# A Helical Minibinder Against a Stage 0 Sporulation Protein A Homolog

A tyrosine near the end of a helix marks one edge of the binding site on this target, a bacterial Stage 0 sporulation protein A homolog. From that ring, a strip of aliphatic side chains runs back along the helix toward a cluster of polar loops, with charged residues on either side.

Target sequence: MKILIVEDNKVNRILLKDLLHYHGYNTLEAKDGAEGIALAKEHLPDLILLDIQMPVMDGVTALKILKESDETKNIKVIAFTSFAMKGDQEKLFAAGADYYISKPVNTRELPKLVRQILHGQ

Starting binder, 63 residues: PSSEERLAEAFEAARAELARILRANGVDPDEFFHLLANDAYAEYEPFAEEYVRIVRRYLRQVQ

Here is the predicted structure of the unmutated complex.
Amino acid sequence: MKILIVEDNKVNRILLKDLLHYHGYNTLEAKDGAEGIALAKEHLPDLILLDIQMPVMDGVTALKILKESDETKNIKVIAFTSFAMKGDQEKLFAAGADYYISKPVNTRELPKLVRQILHGQ
Amino acid sequence: PSSEERLAEAFEAARAELARILRANGVDPDEFFHLLANDAYAEYEPFAEEYVRIVRRYLRQVQ
């Protein structure tokens, strides 16, 4: 099982990688949305963790591109954001996010969701 | 408890340990973790680096 992490923050990217590696998943890491899209198309990961709040290409734009492309549109996407407002979640799902997790990482919630998505649990 | 539970406990313990260090240095832990989540922690970079070290130490103990 291969998971693509798209996160511009080095510390947050390392923490996500460590969490997922200790749960037995392999990871690819992208530092911005453009790199994330390129790696998704090249490697066809089983799941994408996408930080919505990125400076170069925002995560909503990256999400839309992933979901509009025949190559990547079927890859499940967890949107990952500090936004807690009611309307923010609706906007992410309208843009094509399959799932949502708030920042900072909930170390109990994220592994459970990943297992559910990848293993049907 | 499952390996998932032990890993979650390790991350929680690491966060609690950093919070104690932050308070001892006059830094509000809630503010720090908010800044970390929003990629705005440049003035606190040594604490962010310490957090990674603490997390990795606790993760090594999960086995």
């Amino acid at each position: 099982m291969k998971i693509l992490i798209v996160e511009d923050n080095k510390v947050n990217r390392i923490l996500l990688k460590d969490l997922l590696h200790y749960h037995g998943y392999n990871t690819l890491e992208a530092k911005d949305g453009a790199e994330g899209i390129a790696l998704a198309k090249e490697h066809l990961p089983d799941l994408i963790l996408l930080d919505i709040q990125m400076p170069v290409m925002d995560g909503v734009t990256a999400l839309k591109i992933l979901k509009e492309s025949d190559e990547t549109k079927n890859i499940k996407v967890i949107a990952f954001t500090s936004f807690a407002m009611k309307g923010d979640q609706e906007k992410l799902f309208a843009a094509g996010a399959d799932y949502y997790i708030s920042k900072p990482v909930n170390t109990r919630e994220l592994p459970k969701l990943v297992r559910q998505i990848l293993h049907g649990q | 408890p499952s390996s998932e539970e032990r890993l979650a406990e390790a991350f929680e313990a690491a966060r609690a340990e950093l919070a104690r260090i932050l308070r001892a240095n006059g830094v509000d832990p809630d503010e720090f973790f908010h800044l970390l989540a929003n990629d705005a922690y440049a003035e606190y970079e040594p604490f962010a680096e310490e957090y990674v070290r603490i997390v990795r130490r606790y993760l090594r103990q999960v086995q």

In the starting design, the binder's first and third helices met at target Tyr22, while its second helix and the following loop reached the polar region around target Asn9. Every structure and outcome described here was computed, and none was measured. Each trial was built on the current lead, the best design up to that point.

## Trial 1: E4R/D39L

The E4R/D39L binder was predicted to bind more weakly than the starting design. Binder Glu4, in the first helix, had rested against target His23 and formed a salt bridge with Arg115, while Asp39, in the binder's loop, had hydrogen-bonded to target Asn9.

The variant could not be placed reliably on the target. Arginine would face a like charge and leucine cannot make the side-chain hydrogen bond, but the cost of each was not separated.

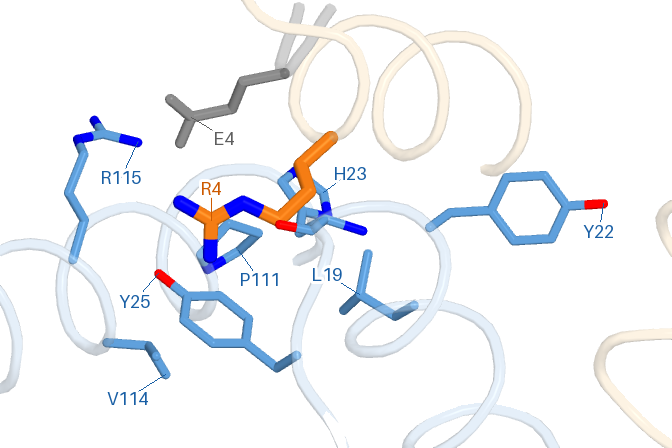
E4R, with the variant laid onto the starting pose, showing the old side chain in gray, the new one in orange and target residues, including His23 and Arg115, in blue. Only one of the repeated predictions is pictured each time, with dashes for its possible hydrogen bonds; the text follows the consensus of the predictions, so the two can differ.

## Trial 2: A37G/L59E

Predicted binding to the target was reduced after A37G/L59E. The backbone of binder Ala37, in the second helix, had hydrogen-bonded to target Lys103, and Leu59, in the third, had lain against target Tyr22. No dependable arrangement emerged for the variant. Glycine may have loosened its helix, and glutamate probably made a poorer partner for an aromatic ring.

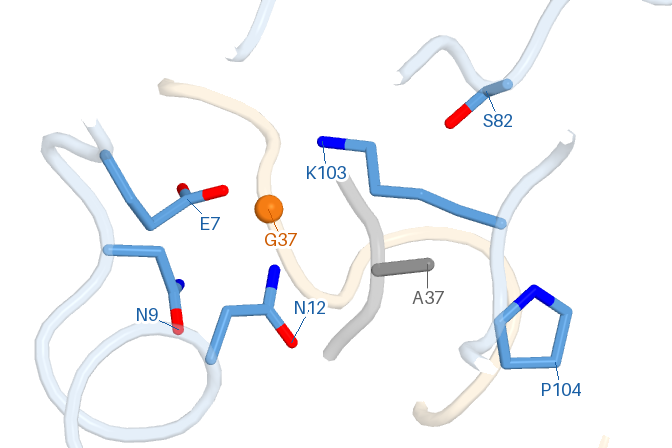
A37G near target Asn12, Ser82, Lys103 and Pro104.

## Trial 3: S3R

Once S3R was made, the modelled interaction with the target was greatly strengthened. Binder Ser3, at the start of the first helix, had made no lasting contact, whereas Arg3 hydrogen-bonded to the backbone of target Tyr22. The longer side chain plausibly spanned a gap that serine could not. This variant became the current lead.

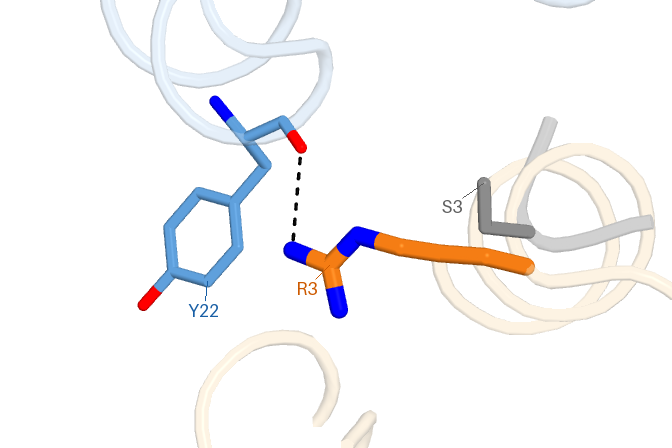
S3R beside target Tyr22.

## Trial 4: D39N/R56Y

With D39N/R56Y, the complex was expected to form far less readily. Binder Arg56, in the third helix, had lain against target Asp18 and formed a salt bridge with it, despite the nearby positive charge of target Lys17. Tyrosine cannot supply that ion pair.

In the binder's loop, asparagine removed a negative charge close to target Asp8, in principle a relief. The variant's position was too uncertain to show what either new side chain did.

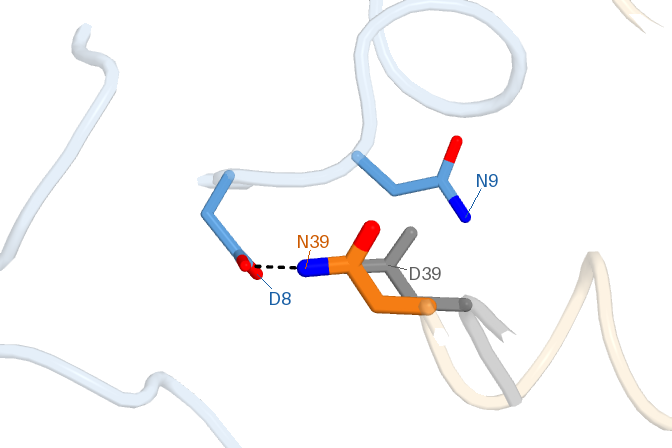
D39N beside target Asp8 and Asn9.

## Trial 5: E4P/Y51F

Following E4P/Y51F, the complex was predicted to be more stable. Binder Pro4 stayed against target His23 but gave up the salt bridge to Arg115. In the binder's third helix, Phe51 touched target Leu15, as tyrosine had.

The contacts alone did not explain the gain. Proline is often comfortable in the first turn of a helix, and a ring without a hydroxyl may better suit a leucine neighbour, but neither substitution was tried alone. Both joined Arg3 in the current lead.

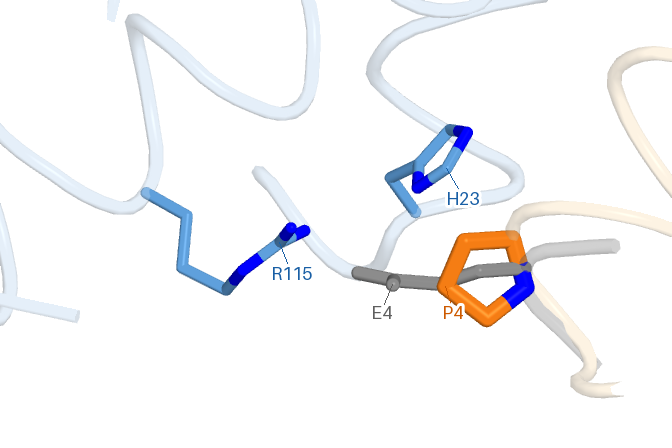
E4P beside target His23 and Arg115.

## Trial 6: L7Q/V55M

Relative to the current lead, L7Q/V55M made the computed interaction much weaker. Binder Leu7, in the first helix, had nestled against target Tyr22 and His23, and Val55, in the third, against target Leu15. The variant found no well-defined seat. Glutamine may have been too polar for its ring-lined surroundings, or methionine too long for the space that valine had filled.

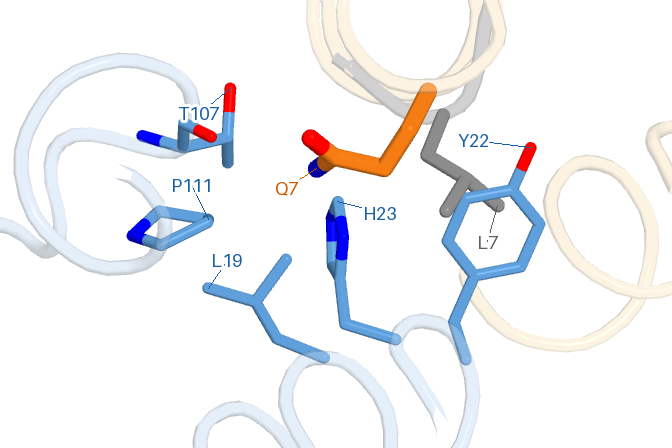
L7Q among target Leu19, Tyr22, His23 and Thr107.

## Trial 7: V52M/R56D

The V52M/R56D binder was predicted to bind far more weakly than the current lead. Both substitutions lay in its third helix, where Val52 had fitted against target Ile14 and Leu15, and Arg56 had paired with target Asp18. The new contacts could not be assigned with confidence. Aspartate would turn an attraction into a repulsion, and methionine may have crowded the hydrophobic strip.

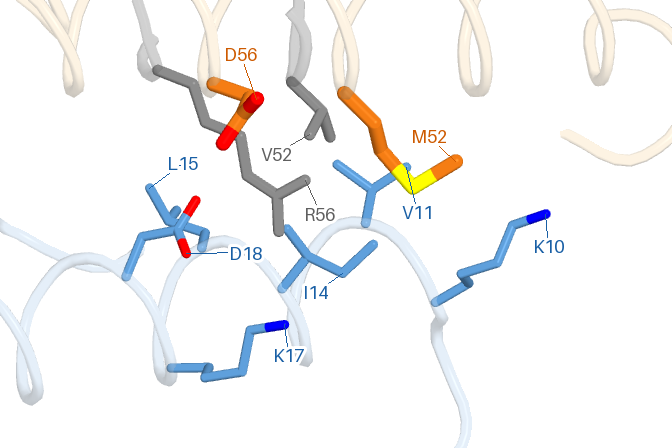
V52M/R56D opposite target Val11, Ile14, Leu15, Lys17 and Asp18.

## Trial 8: R56A

Predicted binding fell sharply after R56A. Alanine is too short to replace binder Arg56 against target Asp18 and has no charge for the salt bridge, and no convincing complex was obtained.

Because alanine suits a helix and adds neither bulk nor repulsion, this single substitution pointed to the missing arginine itself as the cause. The same loss could account for much of the decline in trials 4 and 7.

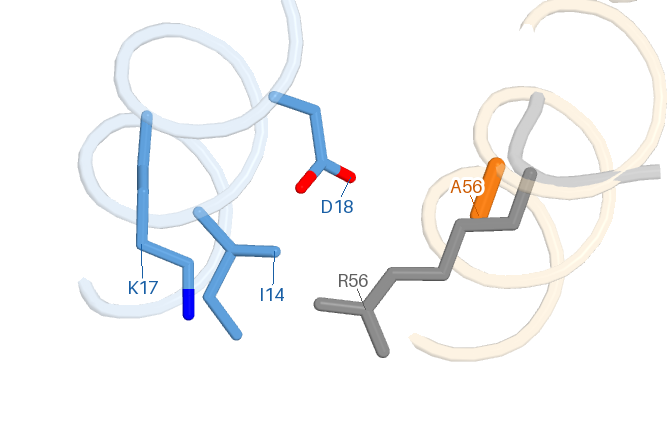
R56A opposite target Ile14, Lys17 and Asp18.

## Trial 9: L7F/D39N

Once L7F/D39N was made, the modelled interaction was severely undermined. Binder Phe7 kept target Tyr22, left His23 and reached Asp18, Leu19 and Thr107. Binder Asn39 still touched target Asn9, but its hydrogen bonds now went to target Glu7, Asp8, Asn12 and Asp51. The binder's Arg3 and Glu5 also settled against target Tyr22 and Arg108, respectively.

Against these additions, binder Phe11 lost its packing with target Leu19, as did binder Arg56 with target Asp18. The larger ring may have displaced these two from their partners, although asparagine could have shared the blame. New contacts did not amount to a better fit.

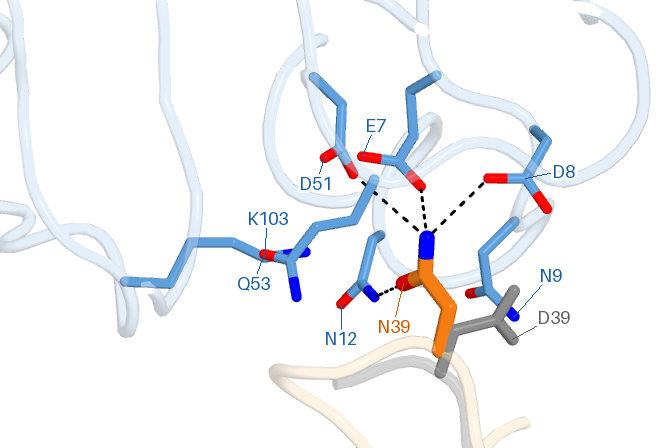
D39N among target Glu7, Asp8, Asn9, Asn12 and Asp51.

## Trial 10: R3Y

With R3Y, the complex was expected to form about as readily as before. Binder Tyr3 hydrogen-bonded to the backbone of target Tyr22, just as arginine had. Taken with the earlier serine, this suggested that reach and hydrogen bonding mattered more here than positive charge. The current lead kept Arg3.

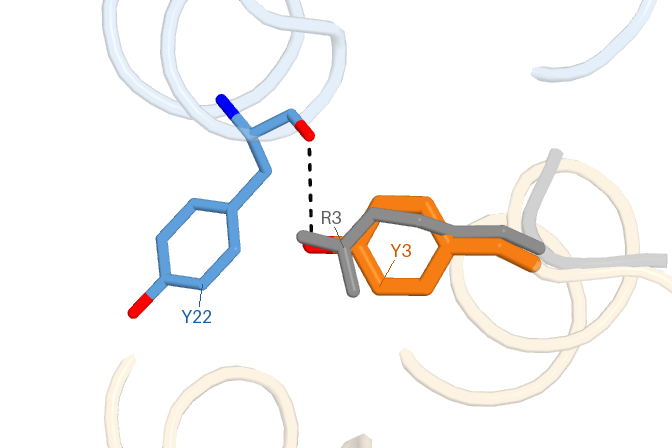
R3Y beside target Tyr22.

## Trial 11: A8R/Y41N

Following A8R/Y41N, the computed complex was far less stable. Binder Ala8, in the first helix, had sat against target Arg108, while Tyr41, in the loop, had hydrogen-bonded to target Asn9 and covered both Asn9 and Val11. How the variant would sit remained unresolved. Arginine would bring bulk and like charge toward Arg108, and asparagine lacks the reach and broad surface of tyrosine.

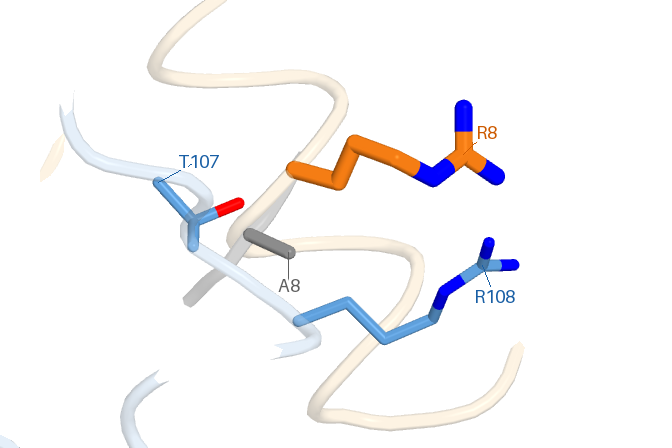
A8R beside target Thr107 and Arg108.

## Trial 12: A8E/D39G

Relative to the current lead, A8E/D39G made the predicted interaction weaker. Binder Glu8 remained against target Arg108, yet no salt bridge appeared despite their opposite charges. Binder Gly39 lost the aspartate's hydrogen bond and only grazed target Asn9 and Asn12.

Binder Pro4 also parted from target His23, hinting that the larger residue at position 8 had shifted the first helix.

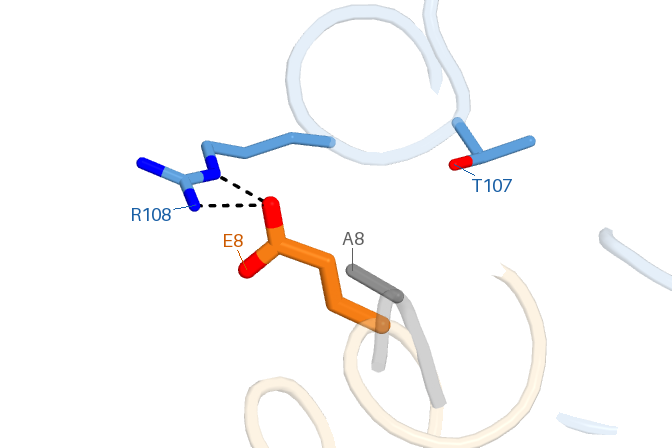
A8E beside target Thr107 and Arg108.

## Trial 13: A8L

The A8L binder was predicted to bind much more weakly than the current lead. With leucine replacing the alanine that had touched target Arg108, it no longer took up a clear position. Since leucine is uncharged and favors helices, size was the likeliest cause, consistent with the declines in the variants carrying arginine or glutamate here.

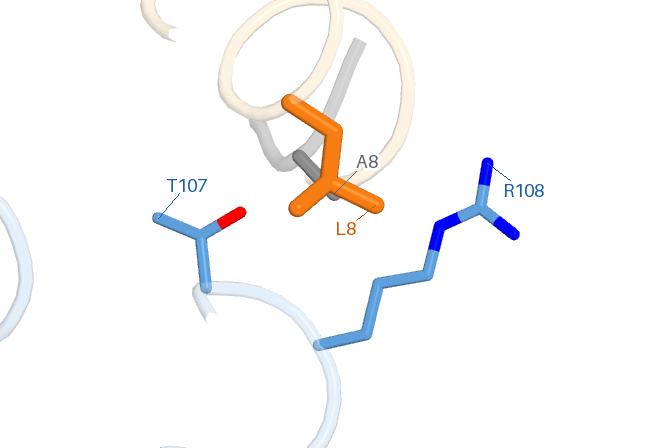
A8L beside target Thr107 and Arg108.

## Trial 14: A8E/L18K

Computed binding was greatly reduced after A8E/L18K. Glutamate again replaced the small binder residue facing target Arg108, while binder Leu18, further along the first helix, had made no persistent contact with the target.

There was no trustworthy model of the complex to explain the result. Crowding at position 8 may have been compounded by lysine disturbing the binder's own hydrophobic packing.

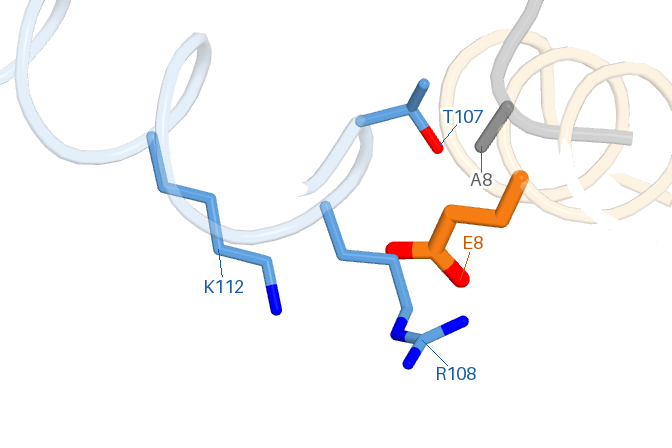
A8E near target Thr107, Arg108 and Lys112.

## Trial 15: L7I/D39G

Once L7I/D39G was made, the predicted interaction was strengthened. Binder Ile7 preserved leucine's contacts with target Tyr22 and His23, and Gly39 again only brushed target Asn9 and Asn12. Elsewhere, binder Ala8 gained contact with target Thr107, and binder Tyr41 formed a hydrogen bond to the backbone of target Val11.

Glycine may have eased repulsion from target Asp8 and let the loop settle, while isoleucine may have seated the first helix more closely. Neither could be credited alone, particularly as D39G had accompanied a decline in trial 12. Both were carried into the current lead.

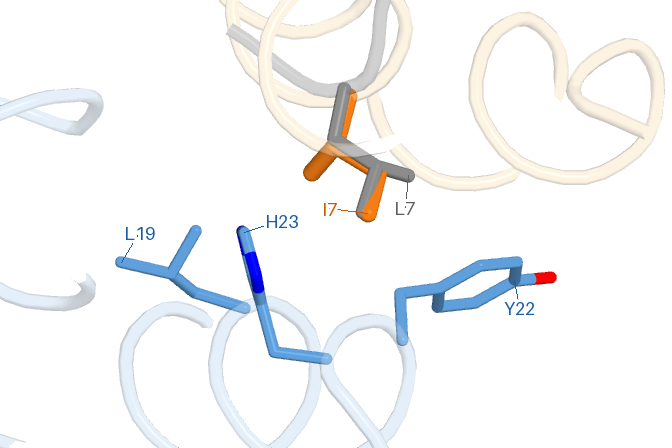
L7I beside target Leu19, Tyr22 and His23.

## Trial 16: A48V

With A48V, the complex was expected to form less readily. Val48, in the binder's third helix, touched target Val11 as alanine had. However, binder Tyr41 lost its hydrogen bond to the Val11 backbone, and binder Val52 drew away from target Val11 and Ile14. The added methyl groups probably acted as a wedge, and the current lead retained Ala48.

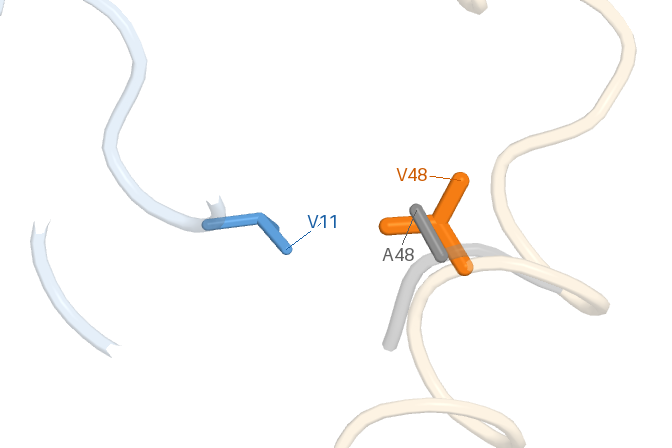
A48V beside target Val11.

## The resulting design and its site

The best design overall came from trial 15. It carried S3R/E4P/L7I/D39G/Y51F and was predicted to bind far better than the starting design, with a confidently modelled interface.

Final sequence: PSRPERIAEAFEAARAELARILRANGVDPDEFFHLLANGAYAEYEPFAEEFVRIVRRYLRQVQ

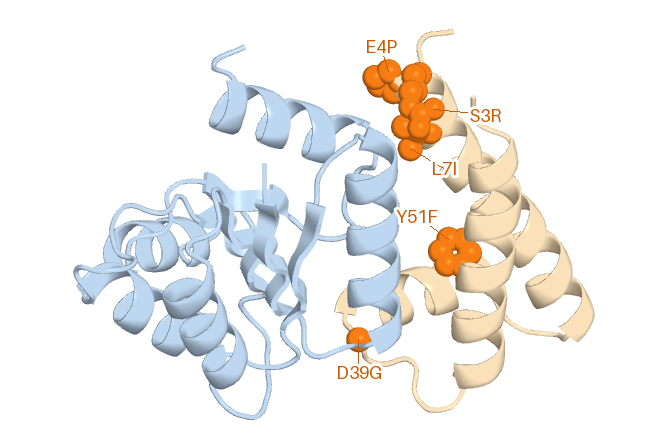
The whole final complex, with the target in pale blue, the binder in pale orange and the side chains that differ from the start as orange spheres.

The predictions favored a close hydrophobic fit along the target helix. Binder Ile7 and Leu59 met target Tyr22, binder Phe11 covered target Leu19 and Thr107, and the binder's Phe51, Val52 and Val55 lined the target's strip of Val11, Ile14 and Leu15. Alanine was preferred at binder positions 8 and 48, where the two proteins appeared to leave little room.

Around this core, the clearest polar preferences were arginine at binder position 56, paired with target Asp18, and a long hydrogen-bonding side chain at position 3, reaching the backbone of target Tyr22. The best design also held target Arg108 with its Glu5 and Glu12, target Ser82 with its Asn38, and target Asn9 and Val11 with its Tyr41. Support for binder Pro4, Ile7, Gly39 and Phe51 came only from paired substitutions.

The predictions argued most directly against enlarging binder Ala8 or Ala48 and against removing Arg56. With less certainty, they disfavored polar replacements for the binder's hydrophobic residues and a bulky ring at position 7, where new contacts came alongside the loss of established packing.